Researcher: The target is methyltransferase YcgJ: MNAETPDFIRATRTAYDTIAEPYAEQFSDWAGIPTLDRAQITGFAELVKEQGKGPVADIGSGPGHVTAALHELGVPVFGVDVSPKMVELARRAHPDLRFHVGSMTSLDLPSETLGGITALYSIIHVPDDHLPTAFAEFHRVLAPGAHALIGFQYEPGGTHMHLDERFGHKISLDYWLRAPEAVTEPLAKAGLEVVLRVLREPLDEEKLSRAYLVARKPA

The starting binder is: MTNKEEALKLLKKMIKEVKEEGEGLEEEKAKEVIAEKAEEVVKKVEGRKADPIMRKLYTSLDYLAEHVGTYKDGVYFIEQLKKELEKMED

Predicted complex (target, then binder):
């Protein structure tokens, strides 16, 4: 590990490497995603296909079930995750799809070649001083006119949460639960205009509200 | 030769071969040329992902090998990759 890797990337990688197996056991089923959340992903898939501007990068792909669902919906798609263990599990579960270890703050992709980005529940681990870098990367890799779908848990006033344990394993992982405006502002500064905002209340046993933003890179 | 110089040499060779062998072919066959040439480079550099330039080359072409859009899209992709690598520092 070199000193160039930011601490939050190392912490996120280490945490998800530690919990990857139990995480995948619990969160590897597309049908287990609430219907209204699946609707956002399905609608985004239709938008990307209509535009025909290239493939989608599913950033924070975890066990790969959303990447696979996008593929089944007819979207050319590949996954990116900071955790080598998550990538290993995703490759094993979905051998016909491509997954790469990487960070949203430094994507190993050429400029202006993606027809879309999905970042679902992955920006919550990126601190404020690195979020602009991630969105600058989203802007860089997106083709002109293409869109990003960004989903995250939110708090109206914003808050920070630190988790010391999950699935019986000791970890160290930060969550930034931002107000939706705290995400749309840095998107706009990076040149990504939010064209759709969906806010929904917690469902069933959920403790947090969910937001979905569709942001567009101007043509 | 630096990693940047080597990566660009591999990519320039790939671009030349893609254009020489793929241009003028039926669309599906032209796309296959791009995929084949991308796989060749991927195999040459797959053990070198510790270097950021080689990792970008590897990751980009590994994806491209599986998901060549049109022939024109594929050529655009590798030209954009070349421009991006040219801007990187060793």
């Amino acid at each position: 590990m070199n000193a160039e890797t930011p601490d939050f990337i190392r912490a996120t990688r280490t945490a998800y490497d530690t919990i990857a197996e139990p995480y995948a056991e619990q969160f590897s089923d597309w049908a287990g995603i609430p219907t209204l959340d699946r609707a956002q992903i399905t609608g985004f898939a239709e938008l990307v296909k209509e535009q025909g501007k290239g493939p989608v990068a599913d950033i924070g792909s975890g066990p790969g079930h959303v990447t696979a669902a996008l593929h089944e919906l007819g979207v050319p798609v590949f996954g990116v995750d900071v955790s080598p263990k998550m990538v290993e599990l995703a490759r094993r579960a979905h051998p016909d799809l491509r997954f790469h270890v990487g960070s949203m703050t430094s994507l190993d992709l050429p400029s202006e070649t993606l027809g879309g980005i999905t970042a679902l529940y992955s920006i919550i681990h990126v601190p404020d001083d690195h979020l602009p870098t991630a969105f600058a990367e989203f802007h860089r890799v997106l083709a002109p006119g293409a869109h990003a779908l960004i989903g995250f848990q939110y708090e109206p006033g914003g808050t920070h949460m630190h988790l010391d344990e999950r699935f019986g394993h000791k970890i160290s992982l930060d969550y930034w639960l931002r107000a939706p405006e705290a995400v749309t502002e840095p998107l706009a500064k990076a040149g990504l205009e939010v064209v759709l905002r969906v806010l929904r209340e917690p469902l069933d046993e959920e403790k947090l509200s969910r937001a979905y933003l569709v942001a567009r890179k101007p043509a | 030769m630096t990693n940047k110089e080597e990566a660009l040499k591999l990519l320039k060779k790939m671009i030349k071969e893609v254009k020489e062998e793929g241009e003028g072919l039926e669309e599906e066959k032209a796309k296959e040329v791009i995929a084949e040439k991308a796989e060749e480079v991927v195999k040459k550099v797959e053990g070198r992902k510790a270097d950021p330039i080689m990792r970008k080359l590897y990751t980009s072409l590994d994806y491209l090998a599986e998901h060549v859009g049109t022939y024109k899209d594929g050529v655009y992709f590798i030209e954009q990759l070349k421009k991006e690598l040219e801007k990187m520092e060793d």

Modeller: Every structure and binding effect here is a computational prediction, not a measurement.

Researcher: So if I introduce L81Y, does binding go down?

Modeller: Yes, it is predicted to drop sharply. Leu81, on the binder's fourth helix, rests against Pro110 in a target loop. With tyrosine there, no reliable binding arrangement emerges, which suggests the ring is too bulky for the space. Leucine stays.

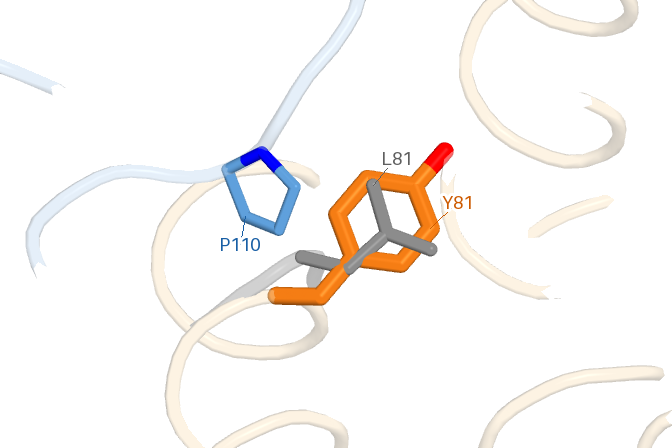
L81Y beside target Pro110, with the old side chain in gray, the new one in orange and the target in blue. Here and below, any dashes link polar atoms that lie close in one sampled model; the text goes by what most predictions agree on, which may be fewer bonds.

Researcher: Would you classify S60R as affinity-enhancing, affinity-reducing or neutral?

Modeller: Strongly affinity-reducing, by prediction. Ser60, on the binder's third helix, hydrogen-bonds to the backbone of target Asp108. The arginine candidate cannot be placed with confidence. Serine reaches a backbone only at close range, so there is probably little room for a long side chain.

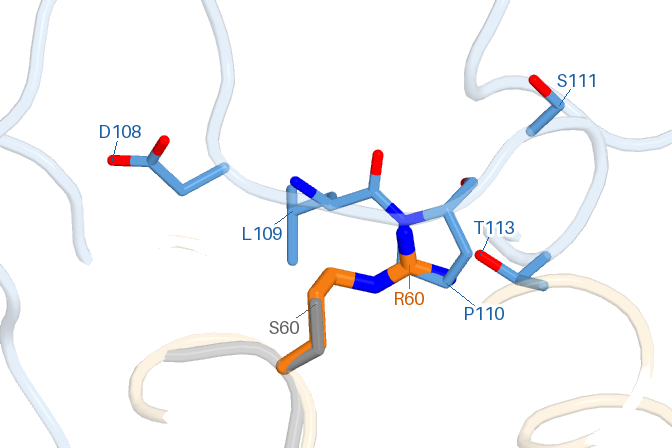
S60R laid onto the earlier design's pose, with target Asp108, Leu109, Pro110, Ser111 and Thr113.

Researcher: Does L81P make this a weaker binder?

Modeller: Yes, it is expected to be much weaker. Proline still touches target Pro110, but the binder's Phe77 no longer does. Binder Ser60 and Tyr76 also lose their hydrogen bonds to target Asp108 and Glu112, and new contacts elsewhere do not compensate. Proline lacks the backbone hydrogen-bond donor a helix needs, so it may distort the fourth helix.

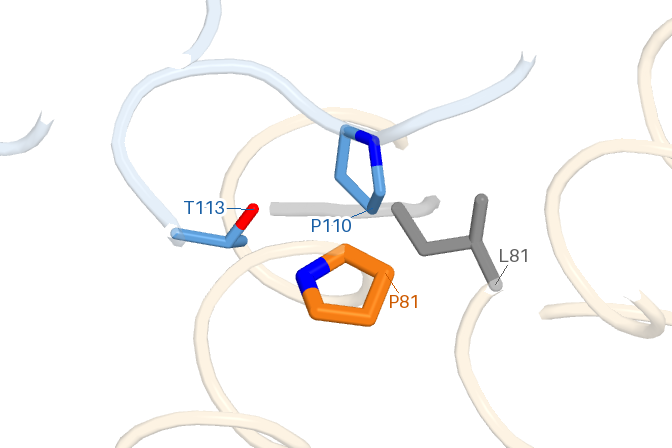
L81P with target Pro110 and Thr113.

Researcher: What would you expect D62Y to do to the strength of binding, if anything?

Modeller: Probably weaken it greatly. Asp62, on the binder's third helix, forms a salt bridge with target Arg98, and both hydrogen-bonds to and leans on the nearby His100. With tyrosine, there is no convincing complex. Lost charge and added bulk could both contribute.

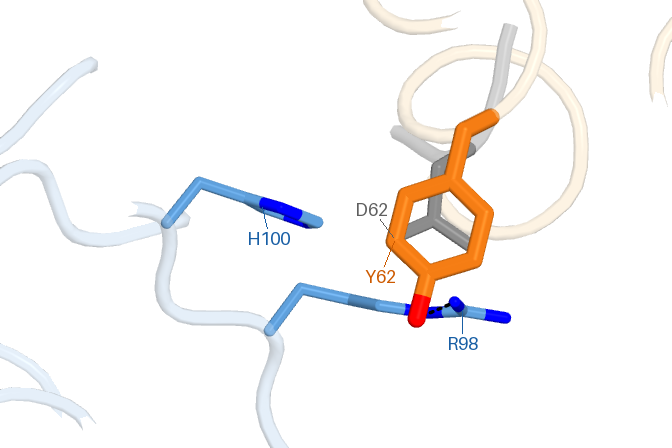
D62Y with target Arg98 and His100.

Researcher: If I introduce R55H, does binding go down?

Modeller: Yes, predicted binding falls steeply. Arg55, on the binder's third helix, lies against target Asp108 and forms a salt bridge with it. The histidine candidate finds no dependable placement. Histidine is shorter and mostly uncharged, so it likely cannot sustain that pairing.

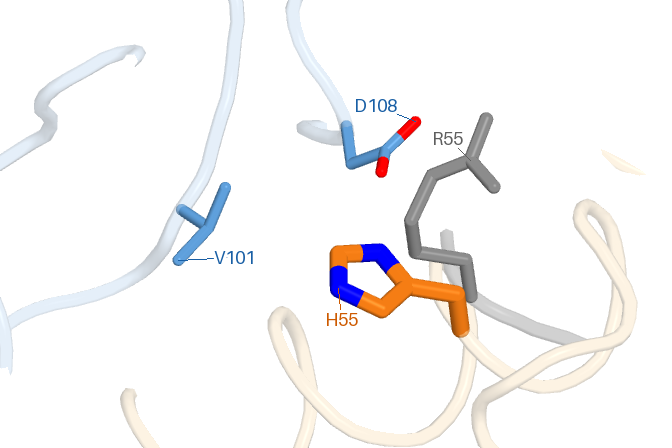
R55H with target Val101 and Asp108.

Researcher: Is Y76R affinity-enhancing, affinity-reducing or neutral?

Modeller: It is computed to reduce affinity greatly. Tyr76, on the binder's fourth helix, hydrogen-bonds to target Glu112. Arginine only grazes that glutamate, despite their opposite charges. Binder Gln80 also loses its hold on the target's Ser111 backbone and Thr113, and binder Lys49 comes near the similarly charged target Arg91. New hydrogen bonds form elsewhere, but apparently do not offset this. The starting design remains the baseline.

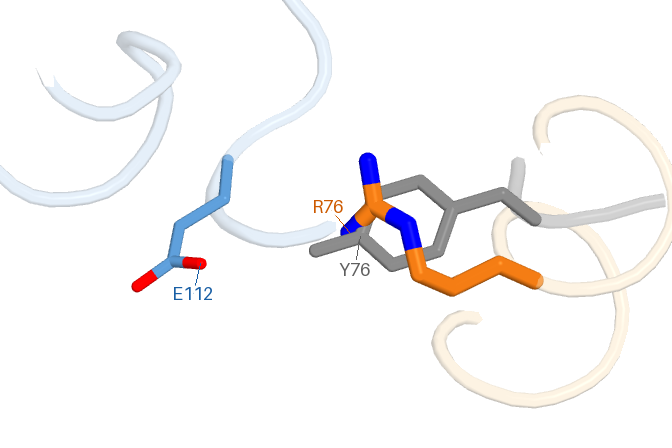
Y76R with target Glu112.

Researcher: Does Y63F make this a weaker binder?

Modeller: No, a stronger one in the prediction. Tyr63, on the binder's third helix, sits against target Pro55 and Phe78. Phenylalanine keeps the Phe78 contact but not the one with Pro55, while binder Tyr58 now meets target His100. The edit removes only a hydroxyl, so this greasy patch may prefer a nonpolar partner. This candidate becomes the baseline.

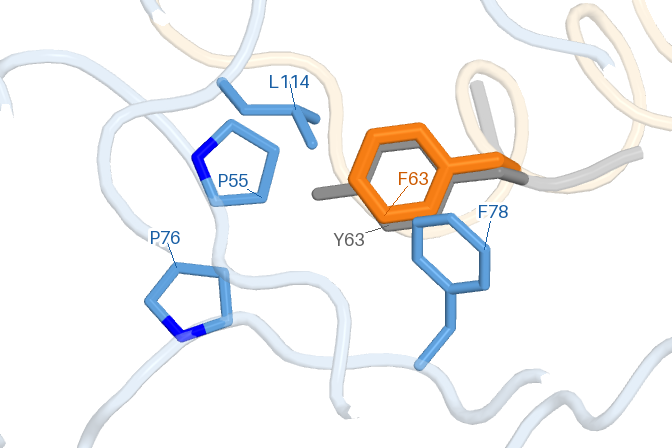
Y63F with target Pro55, Pro76, Phe78 and Leu114.

Researcher: What would you expect F77M to do to binding?

Modeller: Probably weaken it severely. Phe77, on the binder's fourth helix, covers target Pro110 and Thr113. With methionine, the binder's position becomes uncertain. Both side chains are hydrophobic, so the flat, rigid shape of the ring seems to matter against this loop.

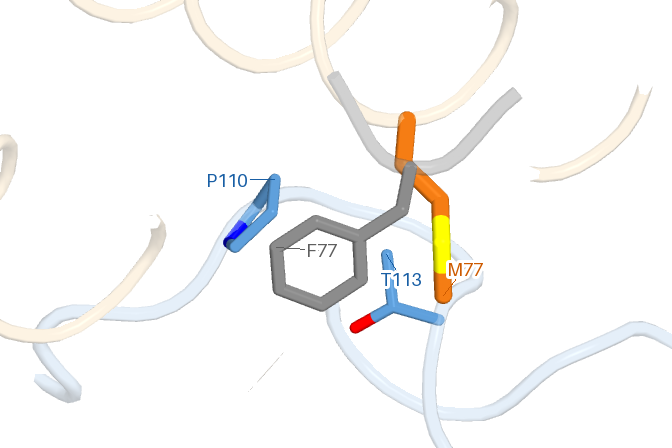
F77M with target Pro110 and Thr113.

Researcher: And if I introduce D62N, does binding go down?

Modeller: Yes, modelled binding drops a long way. The binder docks differently, and its Asn62 touches target Lys207 instead of pairing with Arg98 and His100. Asparagine is about the size of aspartate but neutral. Taken with the tyrosine result, that points to the negative charge as the important feature, so Asp62 stays.

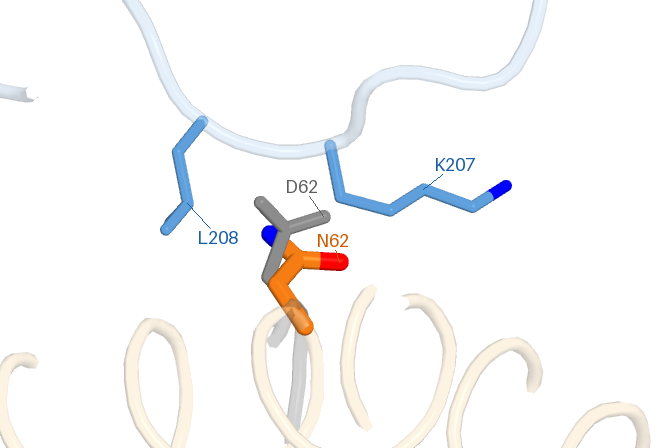
D62N with target Lys207 and Leu208, the old binder laid onto the new pose.

Researcher: How would you classify F63W: affinity-enhancing, affinity-reducing or neutral?

Modeller: About neutral, as predicted. Tryptophan keeps the contact with target Phe78 and extends to Pro55, but binder Tyr58 comes away from target His100. The gain and loss may cancel. The baseline keeps Phe63.

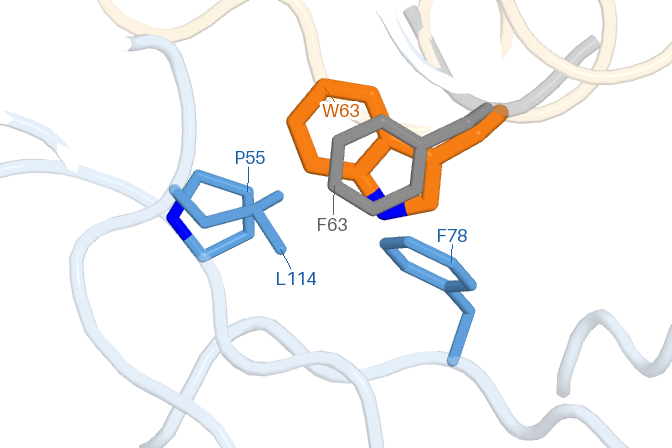
F63W with target Pro55, Phe78 and Leu114.

Researcher: Does E66A make this a weaker binder?

Modeller: No, it is predicted to be much stronger. Glu66, on the binder's third helix, lies against target Arg98 and forms a salt bridge with it. Alanine still touches the arginine but gives up the bridge, and binder Tyr76 loses its hydrogen bond to target Glu112. These contacts do not explain the gain. Perhaps the bridge does not repay the cost of immobilizing glutamate and stripping away its water, or alanine steadies the helix. E66A joins Y63F in the baseline.

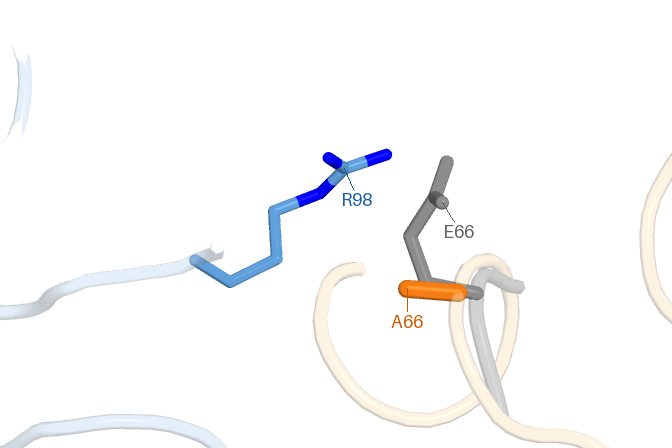
E66A with target Arg98.

Researcher: What would you expect from F63V, if anything?

Modeller: Probably stronger binding. In the current baseline, binder Phe63 touches target Pro55 and Phe78. Valine meets only Phe78, but binder His67 now reaches target Pro55, and binder Asp62 adds packing and a backbone hydrogen bond with target Arg98. A side chain smaller than the aromatic rings may let its neighbours settle closer. Val63 is carried forward with Ala66.

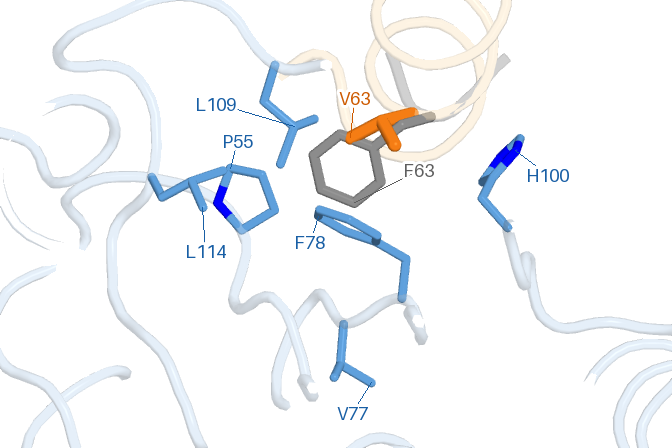
F63V with target Pro55, Val77, Phe78, His100, Leu109 and Leu114.

Researcher: So if I introduce A66L, does binding go down?

Modeller: No, it is expected to hold roughly steady. Leucine rests on target Arg98 as alanine does, although binder Asp62 loses its backbone hydrogen bond to that arginine and binder His67 stops packing against target Val77. Since both nonpolar residues serve, glutamate's drawback may be its charge more than its size. The baseline keeps Ala66.

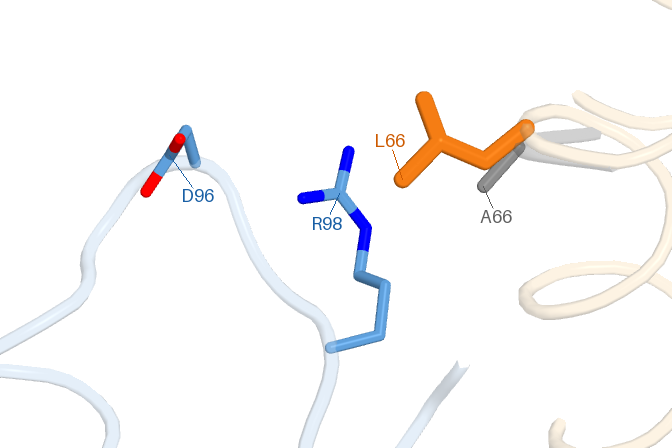
A66L with target Asp96 and Arg98.

Researcher: Would you call E84D affinity-enhancing, affinity-reducing or neutral?

Modeller: Essentially neutral in the prediction. Glu84, on the binder's fourth helix, hydrogen-bonds to target Ser111 and forms a salt bridge with target Arg140. Aspartate preserves both, and also presses against Ser111 and bonds to its backbone. Binder Lys56 and Ser60 pick up contacts with target Leu109 and Pro110, respectively. The extras bring no clear benefit, perhaps because either acid supplies the interactions that count. Glu84 stays.

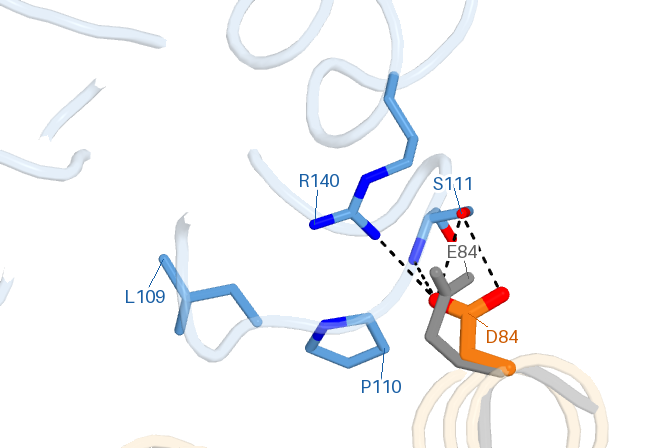
E84D with target Leu109, Pro110, Ser111 and Arg140.

Researcher: Does L81I make this a weaker binder?

Modeller: No, computed binding is about unchanged. Isoleucine takes over leucine's contact with target Pro110, which binder Ser60 now also touches. Binder Tyr76 shifts its hydrogen bond from the side chain of target Glu112 to its backbone. Unlike tyrosine or proline, isoleucine matches leucine's size while keeping a normal backbone, which probably explains the tolerance. Leu81 stays.

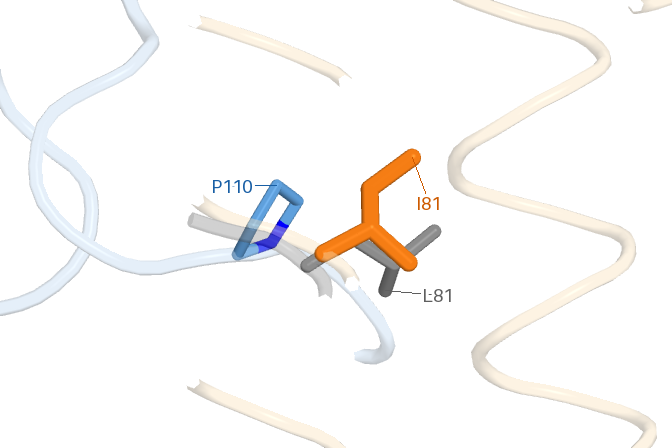
L81I with target Pro110.

Researcher: Which design is best overall?

Modeller: The one carrying Y63V and E66A relative to the start, and it is predicted to bind far better than that starting design. Its sequence is: MTNKEEALKLLKKMIKEVKEEGEGLEEEKAKEVIAEKAEEVVKKVEGRKADPIMRKLYTSLDVLAAHVGTYKDGVYFIEQLKKELEKMED

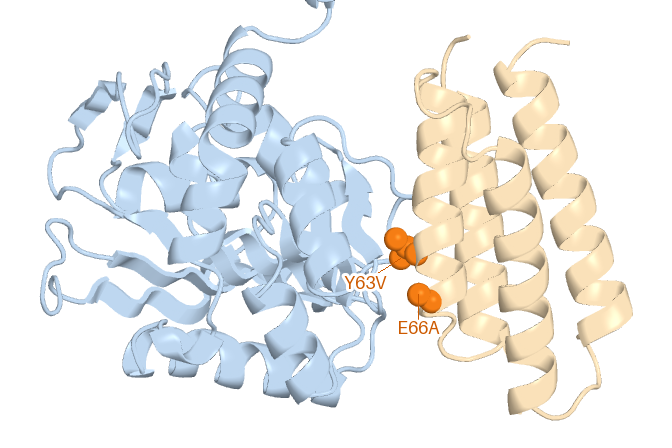
The whole final complex, with the target in pale blue, the binder in pale orange and the side chains that differ from the start as orange spheres.

Researcher: What does this target want from a binder?

Modeller: The predictions favor two helices that engage the target's loop from Asp108 to Thr113 and the strands bearing Phe78, Arg98 and His100. On the binder's third helix, that means Arg55 to pair with target Asp108, a small Ser60 to bond to that residue's backbone, and a negatively charged Asp62 facing target Arg98 and His100. Binder position 63 does best with compact, nonpolar valine against target Phe78, and position 66 with alanine or leucine.

On the binder's fourth helix, they favor Tyr76 near target Glu112, the Phe77 ring and a leucine or isoleucine at 81 against target Pro110, and either acid at 84 facing target Ser111 and Arg140.

They argue against giving the binder histidine at 55, a long side chain at 60, a neutral one at 62, methionine at 77, or tyrosine or proline at 81. Opposite charges alone are not enough, either: arginine at 76 and glutamate at 66 each face one on the target, yet both are predicted to bind far worse than their uncharged alternatives.